Client: The target is a thioredoxin family protein from uncultured Sneathia sp.

Target sequence: MKKVLLIALLNMLAFSQVTYCKIIEYNKGNDTVELYKTLTQNKKIIVEFYSPTCEPCKRMSVTLNEIQDKIKYDIIKINYRKYNNISELYDINSVPRIIVFENGKPTKQIRGAWDNKYLIENLK

Starting nanobody, numbered sequentially: QVQLVESGGGVVQTGDSLMLSCTVSGHTLSYLSVGWFRQTPRKQREFVAAIGNGDDETIYGNSVKGRFTVSRDNAKNMVYLRMNSLKPEDTAVYFCAVVVLTFSTTPRPSNVLYWGQGTQVTVSS

Modelled complex:
């Protein structure tokens, strides 16, 4: 099944078509406008801000991969230091940070690394 | 490219009302959160008011709460700031802005994607 919510994301990020969520590394440059358009044009999408040198972020990456088949919304991962304009725009000053967007509005955030049970319950 | 053009600024007296308008082009307004900031010489831009996309939730700065009203007309791509009971302290250049709303309670200039050129409001004693 193709995920209809991925159409705008496909224009920004490479991804594939399975019945569960895709975890996609953001790679479209430090252009805040394109990300904002994607977030506002999707009914619901999850963004995780991280750093490659952050140990809690590495644990969260493993956890997100393990629960991928339990989450129905795609996850965009953004390296918060590499994309500093995006991080500044969204007030990201610590990682890992998950923000759930609904029609471009942040509706929930998760600070720090959490286990499988917590993430499934809060990202379903 | 999103562009913001303000209008409606001018010189008024203390206690007067004034309405600022912002024409938004280059994007569908209903997808945007739009707000107003103001700046006096030698100070950083201060948040005034914003209206959110979708549900039209409004946020006001403490110094204008109860006196100013932000609203929008998505069909006309217009955002408005009605300013009542104006005071000399409201004298500033007013900027329309596309703003990202976050979990912080008050948007800051660093949360702005696009700025308008500004319109001067001067409130005489």
């Amino acid at each position: 099944m193709k995920k209809v919510l991925l159409i705008a994301l496909l224009n920004m990020l490479a991804f594939s078509q399975v019945t569960y969520c895709k975890i996609i590394e953001y790679n479209k440059g430090n252009d805040t406008v394109e990300l904002y358009k994607t977030l506002t044009q999707n009914k619901k999408i999850i963004v995780e801000f991280y750093s490659p040198t952050c140990e809690p972020c590495k644990r969260m990456s493993v956890t997100l991969n393990e629960i991928q088949d339990k989450i129905k919304y795609d996850i965009i991962k953004i390296n918060y230091r590499k994309y500093n304009n995006i991080s500044e725009l969204y007030d990201i000053n610590s990682v890992p940070r998950i923000i759930v967007f609904e029609n471009g509005k942040p509706t929930k955030q998760i600070r720090g690394a959490w286990d499988n049970k917590y993430l499934i319950e809060n990202l379903k | 490219q999103v562009q913001l053009v303000e209008s409606g600024g001018g010189v008024v007296q203390t206690g007067d009302s004034l309405m600022l308008s912002c024409t938004v082009s280059g994007h569908t307004l209903s997808y945007l959160s739009v707000g107003w900031f103001r700046q006096t010489p030698r100070k950083q831009r201060e948040f005034v008011a914003a209206i959110g996309n979708g549900d039209d939730e409004t946020i006001y700065g403490n110094s204008v709460k109860g006196r100013f009203t932000v609203s929008r007309d998505n069909a006309k791509n217009m955002v408005y700031l009605r300013m009542n009971s104006l005071k000399p302290e409201d004298t500033a250049v007013y900027f329309c802005a596309v703003v990202v709303l976050t979990f912080s309670t008050t948007p800051r200039p660093s949360n702005v994607l696009y700025w308008g050129q500004g319109t001067q409001v001067t409130v005489s004693s």

Consultant: However plausible they look, the structures and binding effects here are computed, not measured.

Client: Does N53P/V100F/S110D improve the binder's affinity for the target?

Consultant: No, predicted affinity drops sharply, so the start remains the working design. Binder N53 hydrogen-bonds to target N103 and K105, V100 nestles against target Y36, L89 and Y90, and S110 rests on target E88. The variant cannot be placed reliably, so the cause is uncertain. Proline removes hydrogen-bonding groups, phenylalanine may be too bulky, and aspartate may repel target E88.

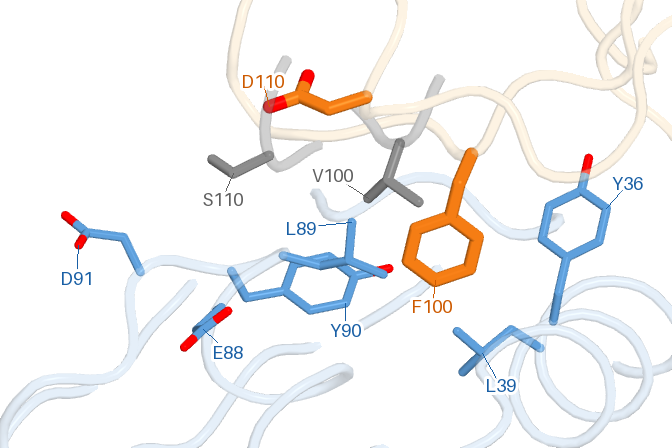
V100F and S110D near target Y36, E88, L89, Y90 and D91, with old side chains gray, new ones orange and target residues blue. These views use one predicted model apiece and draw its polar contacts as dashes; the discussion ignores those that don't recur across predictions.

Client: Does the H27E variant retain less affinity than the working design?

Consultant: No, it is predicted to hold more, and it becomes the working design. In CDR1, histidine lies against target K37, whereas glutamate only grazes target K37 and Q41. Binder Y31 also gains contact with target Q41. A negative charge near the lysine plausibly helps, even without close contact.

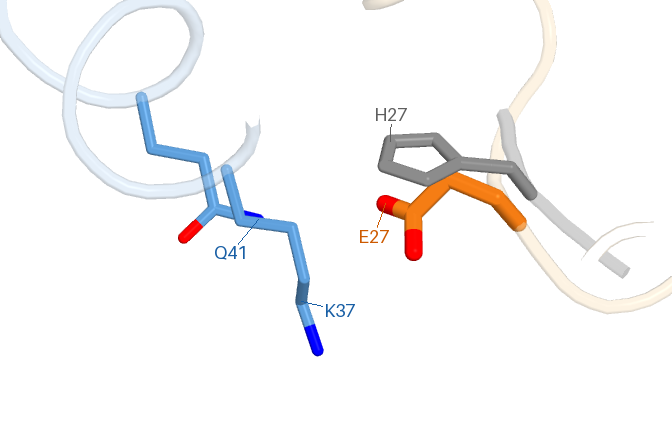
H27E beside target K37 and Q41.

Client: Is binding preserved, improved or reduced following Y31I?

Consultant: Preserved, by the prediction, and the working design keeps Y31. Isoleucine loses the contact with target Q41 but retains the backbone hydrogen bond to target Y36. The ring seems to add little at this stage.

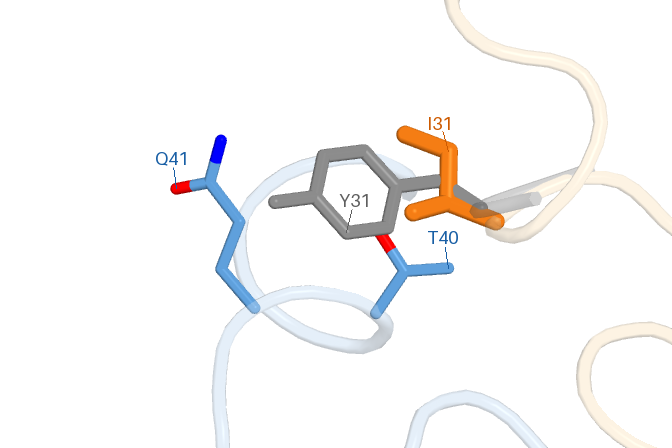
Y31I beside target T40 and Q41.

Client: Will S33V/F103N/N111Y let the binder engage the target more strongly?

Consultant: No, far less strongly in the prediction, so it is set aside. In CDR3, F103 covers target I99 and P106 through Q109, while asparagine merely brushes target P106 and Q109. N111Y gives up hydrogen bonds to target D91 and the backbone of target L89. Binder position 33 keeps its backbone bond to target Y36. Contacts also shift in CDR1 and CDR2, but the CDR3 losses look the likeliest causes.

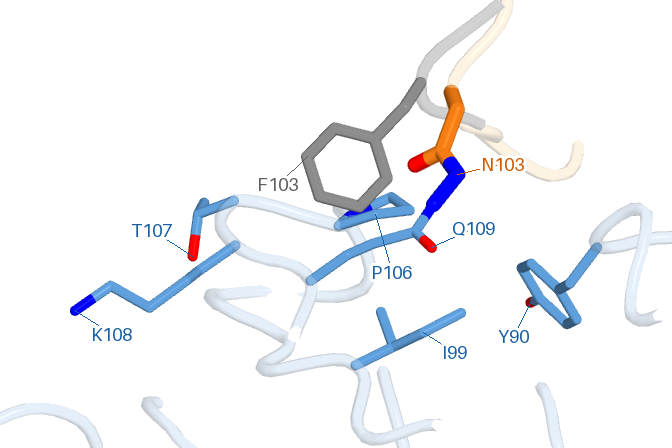
F103N among target I99 and P106 through Q109.

Client: Following G54F/Y114I, how does the binder compare with the working design?

Consultant: It is predicted to bind better, and both mutations carry forward. In CDR2, glycine has no lasting contact, whereas phenylalanine lies against target N103. Isoleucine at 114 largely withdraws from target V33, which binder L113 now contacts, and binder Y31 gains a backbone hydrogen bond to target T40. The added ring may supply useful surface, though the two mutations cannot be separated.

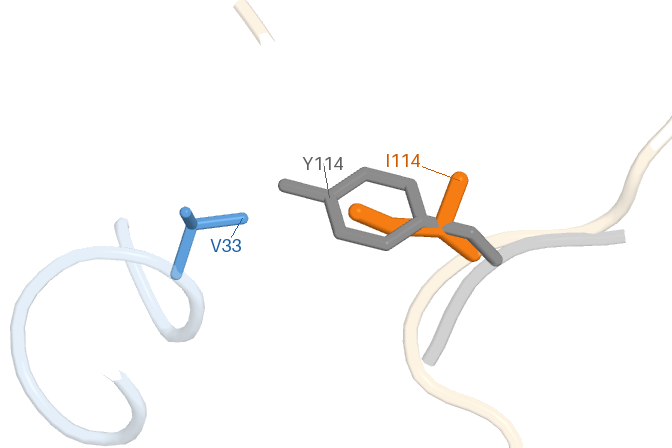
Y114I beside target V33.

Client: Does L32R/F103L/V112I improve affinity?

Consultant: No, predicted affinity falls steeply, and none is kept. Binder L32 sits against target Y36, F103 spans target I99 and P106 through Q109, and V112 just skims target L89. No dependable arrangement emerges for the variant. Arginine may disturb a hydrophobic contact, or leucine may cover less than the phenyl ring does.

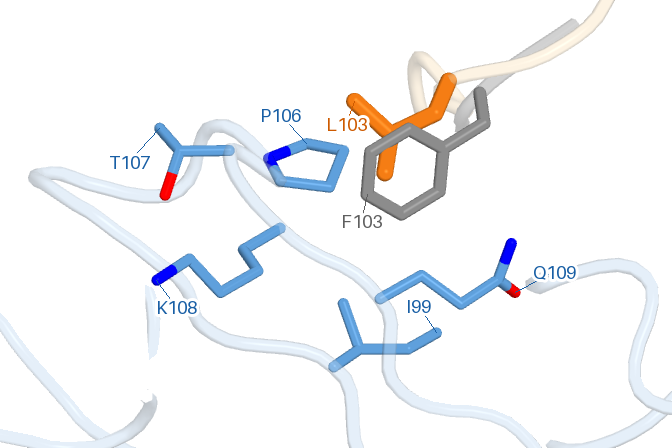
F103L among target I99 and P106 through Q109.

Client: Does the V99I/F103K variant retain less affinity than the working design?

Consultant: Yes, far less is predicted, and the working design stands. Binder V99 has only a glancing contact with target Y36, so the broad contact of F103 is the more obvious thing to lose. Lysine would replace a flat hydrophobic ring with a positive charge near target K108. That is inference, since the variant's placement is uncertain.

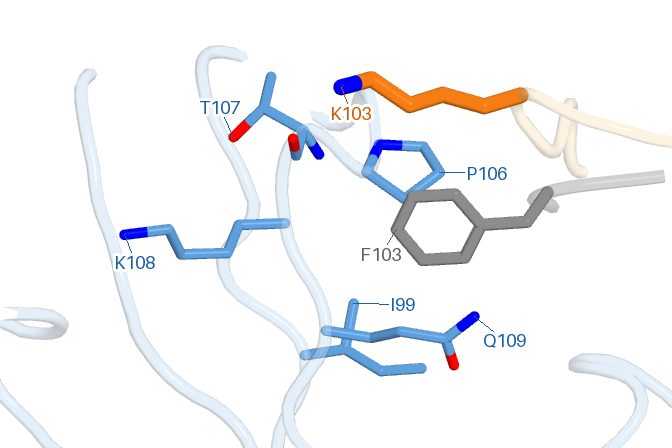
F103K, with the variant overlaid on the earlier design's pose, among target I99 and P106 through Q109.

Client: Is binding preserved, improved or reduced following L32M/L101Q/S104Q?

Consultant: Improved, according to the prediction, and this becomes the working design. Methionine keeps leucine's contact with target Y36. At binder position 101, leucine only grazes target P106, while glutamine settles against target K105. Position 104 stays marginal to target D91. Binder Y31 gains packing against target Y36 and K37, although binder D55 loses its salt bridge to target K105. The extra packing may outweigh that loss, but no single mutation can take the credit.

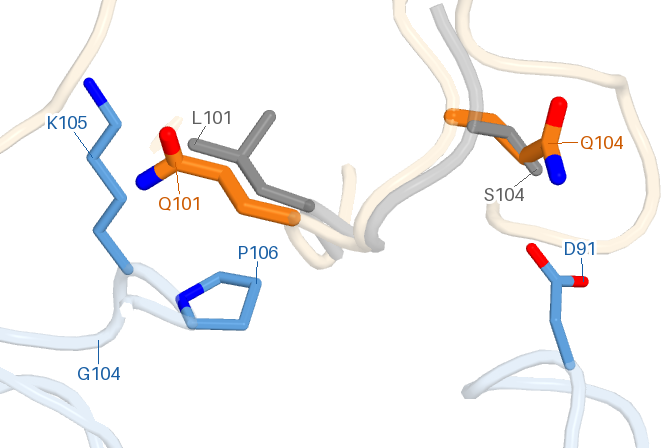
L101Q and S104Q near target D91, G104, K105 and P106.

Client: Will Q101F/T102S let the binder engage the target more strongly?

Consultant: No, less strongly in the prediction, so Q101 and T102 stay. Phenylalanine still lies against target K105, and the salt bridge from binder D55 returns. Serine keeps threonine's hydrogen bond to target D91 but loses contact with target Y90. Threonine's methyl group may therefore matter, although Q101F could share the blame.

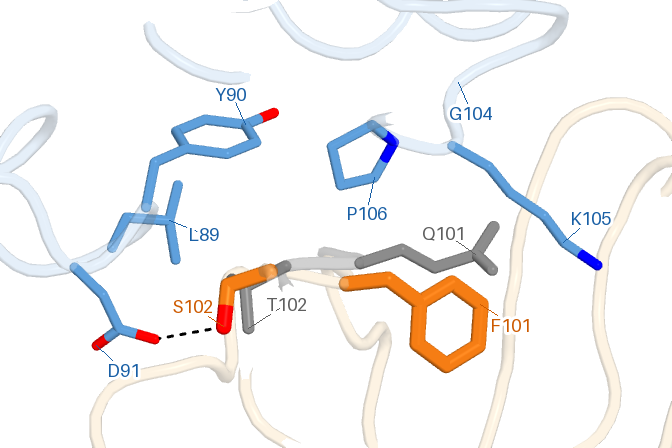
Q101F and T102S near target Y90, D91, K105 and P106.

Client: Following V98K/I114N, how does the binder compare with the working design?

Consultant: It is predicted to bind far worse and is dropped. Binder V98 rests against target Y36, while I114 scarcely reaches target V33. The variant has no trustworthy placement, but a long, charged lysine seems a poor substitute for a compact hydrophobic side chain beside that ring.

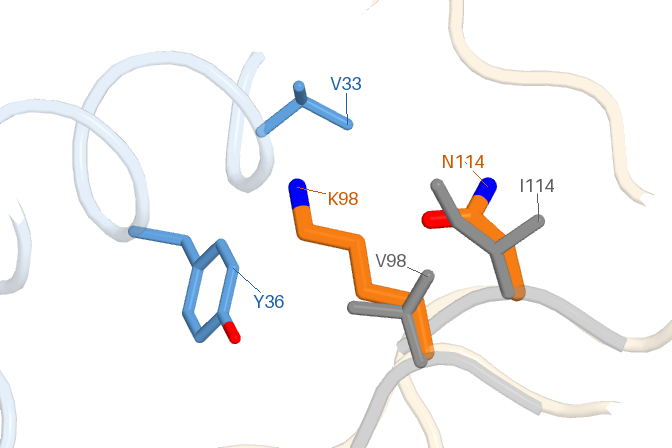
V98K and I114N, with the variant overlaid on the earlier design's pose, near target V33 and Y36.

Client: Does Y31W/T102V/S110V improve affinity?

Consultant: No, predicted affinity drops a long way, and the working design is unchanged. Tryptophan keeps contact with target Y36 and K37 but loses target T40 and Q41. Valine at 102 still meets target Y90 but has no hydroxyl to bond with target D91, and position 110 loses its faint contacts. Binder R108 also loses its salt bridge to target D91, and binder V98 leaves target Y36. The few contacts gained elsewhere apparently do not compensate.

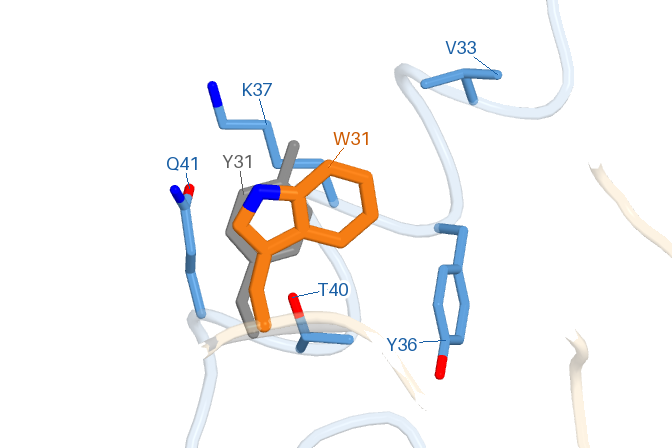
Y31W near target Y36, K37, T40 and Q41.

Client: Does the S33V variant retain less affinity than the working design?

Consultant: No, it is predicted to retain about the same, and S33 stays. The hydrogen bond to target Y36 uses the binder's backbone, so valine makes it too. New hydrogen bonds from binder V99 to target Y36 and binder Q101 to target G104 bring no clear gain. This suggests that the earlier loss with S33V/F103N/N111Y comes from the other two mutations.

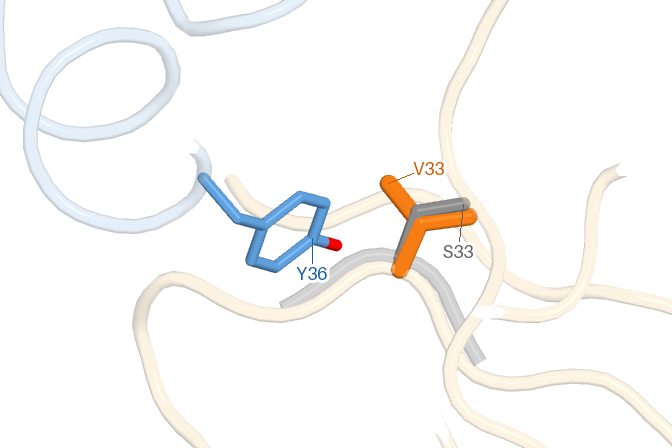
S33V beside target Y36.

Client: Is binding preserved, improved or reduced following F54Y/I114V?

Consultant: Predicted binding is preserved, and the working design stays as it is. Tyrosine keeps the contact with target N103 and also reaches target T40, hydrogen-bonding to its backbone. Valine loses the slight contact with target V33. Either both changes are minor or they offset each other.

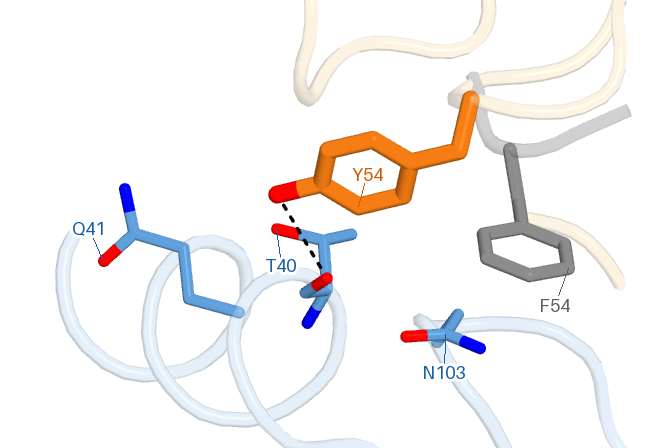
F54Y near target T40, Q41 and N103.

Client: Will Y31W/R108I let the binder engage the target more strongly?

Consultant: No, the prediction is far weaker binding, so neither is kept. Tryptophan again loses target T40 and Q41, and isoleucine cannot form arginine's salt bridge with target D91. Binder T102 also lets go of target D91, and binder V98 of target Y36. Both Y31W variants weaken the hold on target D91, so tryptophan's own cost is unclear.

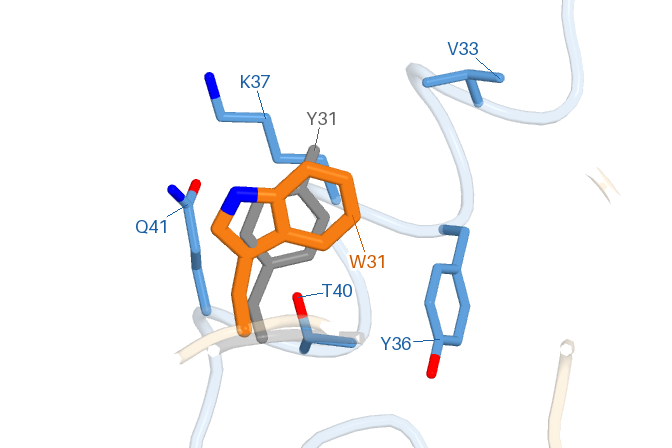
Y31W near target Y36, K37, T40 and Q41.

Client: Following S33D, how does the binder compare with the working design?

Consultant: It is predicted to bind comparably, and S33 is retained. Aspartate keeps the backbone hydrogen bond to target Y36, and binder V99 adds another. Serine, valine and aspartate all serve, which fits a contact that depends little on the side chain.

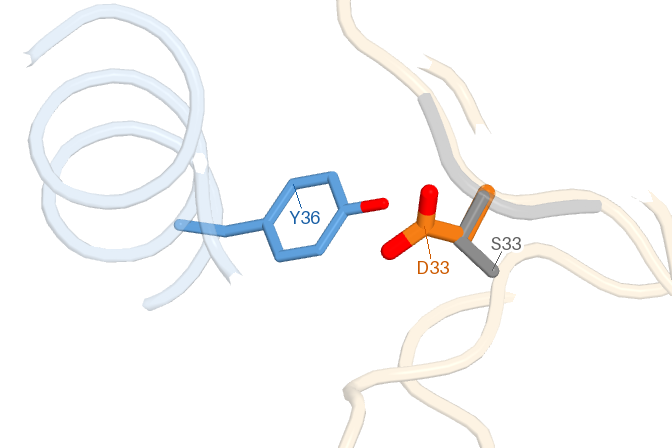
S33D beside target Y36.

Client: Which design comes out best overall?

Consultant: The one carrying H27E/L32M/G54F/L101Q/S104Q/Y114I. It is predicted to bind far better than the start, with a confidently modelled interface.

Final sequence: QVQLVESGGGVVQTGDSLMLSCTVSGETLSYMSVGWFRQTPRKQREFVAAIGNFDDETIYGNSVKGRFTVSRDNAKNMVYLRMNSLKPEDTAVYFCAVVVQTFQTTPRPSNVLIWGQGTQVTVSS

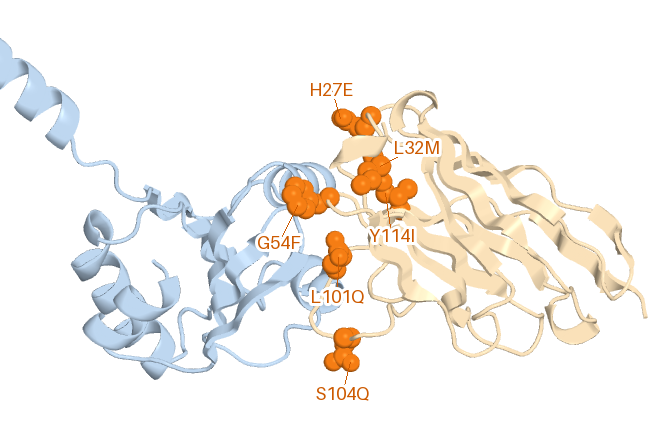
The whole final complex, with the target pale blue, the binder pale orange and side chains that differ from the start as orange spheres.

Client: What does this target want from a binder?

Consultant: The predictions favor hydrophobic packing around target Y36, supplied by binder Y31, M32, V98, V100 and L113, with V100 also reaching target L89 and Y90. They favor an aromatic ring at binder 103, across target I99 and P106 through Q109. Every replacement there fares far worse, though always alongside other mutations.

Target D91 calls for polar partners: a salt bridge from binder R108 and hydrogen bonds from binder T102 and N111. Threonine suits position 102 because it also meets target Y90. The target's lysines suit acidic partners, with binder E27 bridging to target K37 in the final model and binder E57 to target K105. Phenylalanine or tyrosine at binder 54 fits against target N103, while binder 33 accepts varied side chains.

The predictions argue against stripping the polar groups around target D91 or giving up the ring at binder 103. More tentatively, since these come only in combinations, they disfavor tryptophan at binder 31, extra bulk at 100 and positive charges at 32 or 98.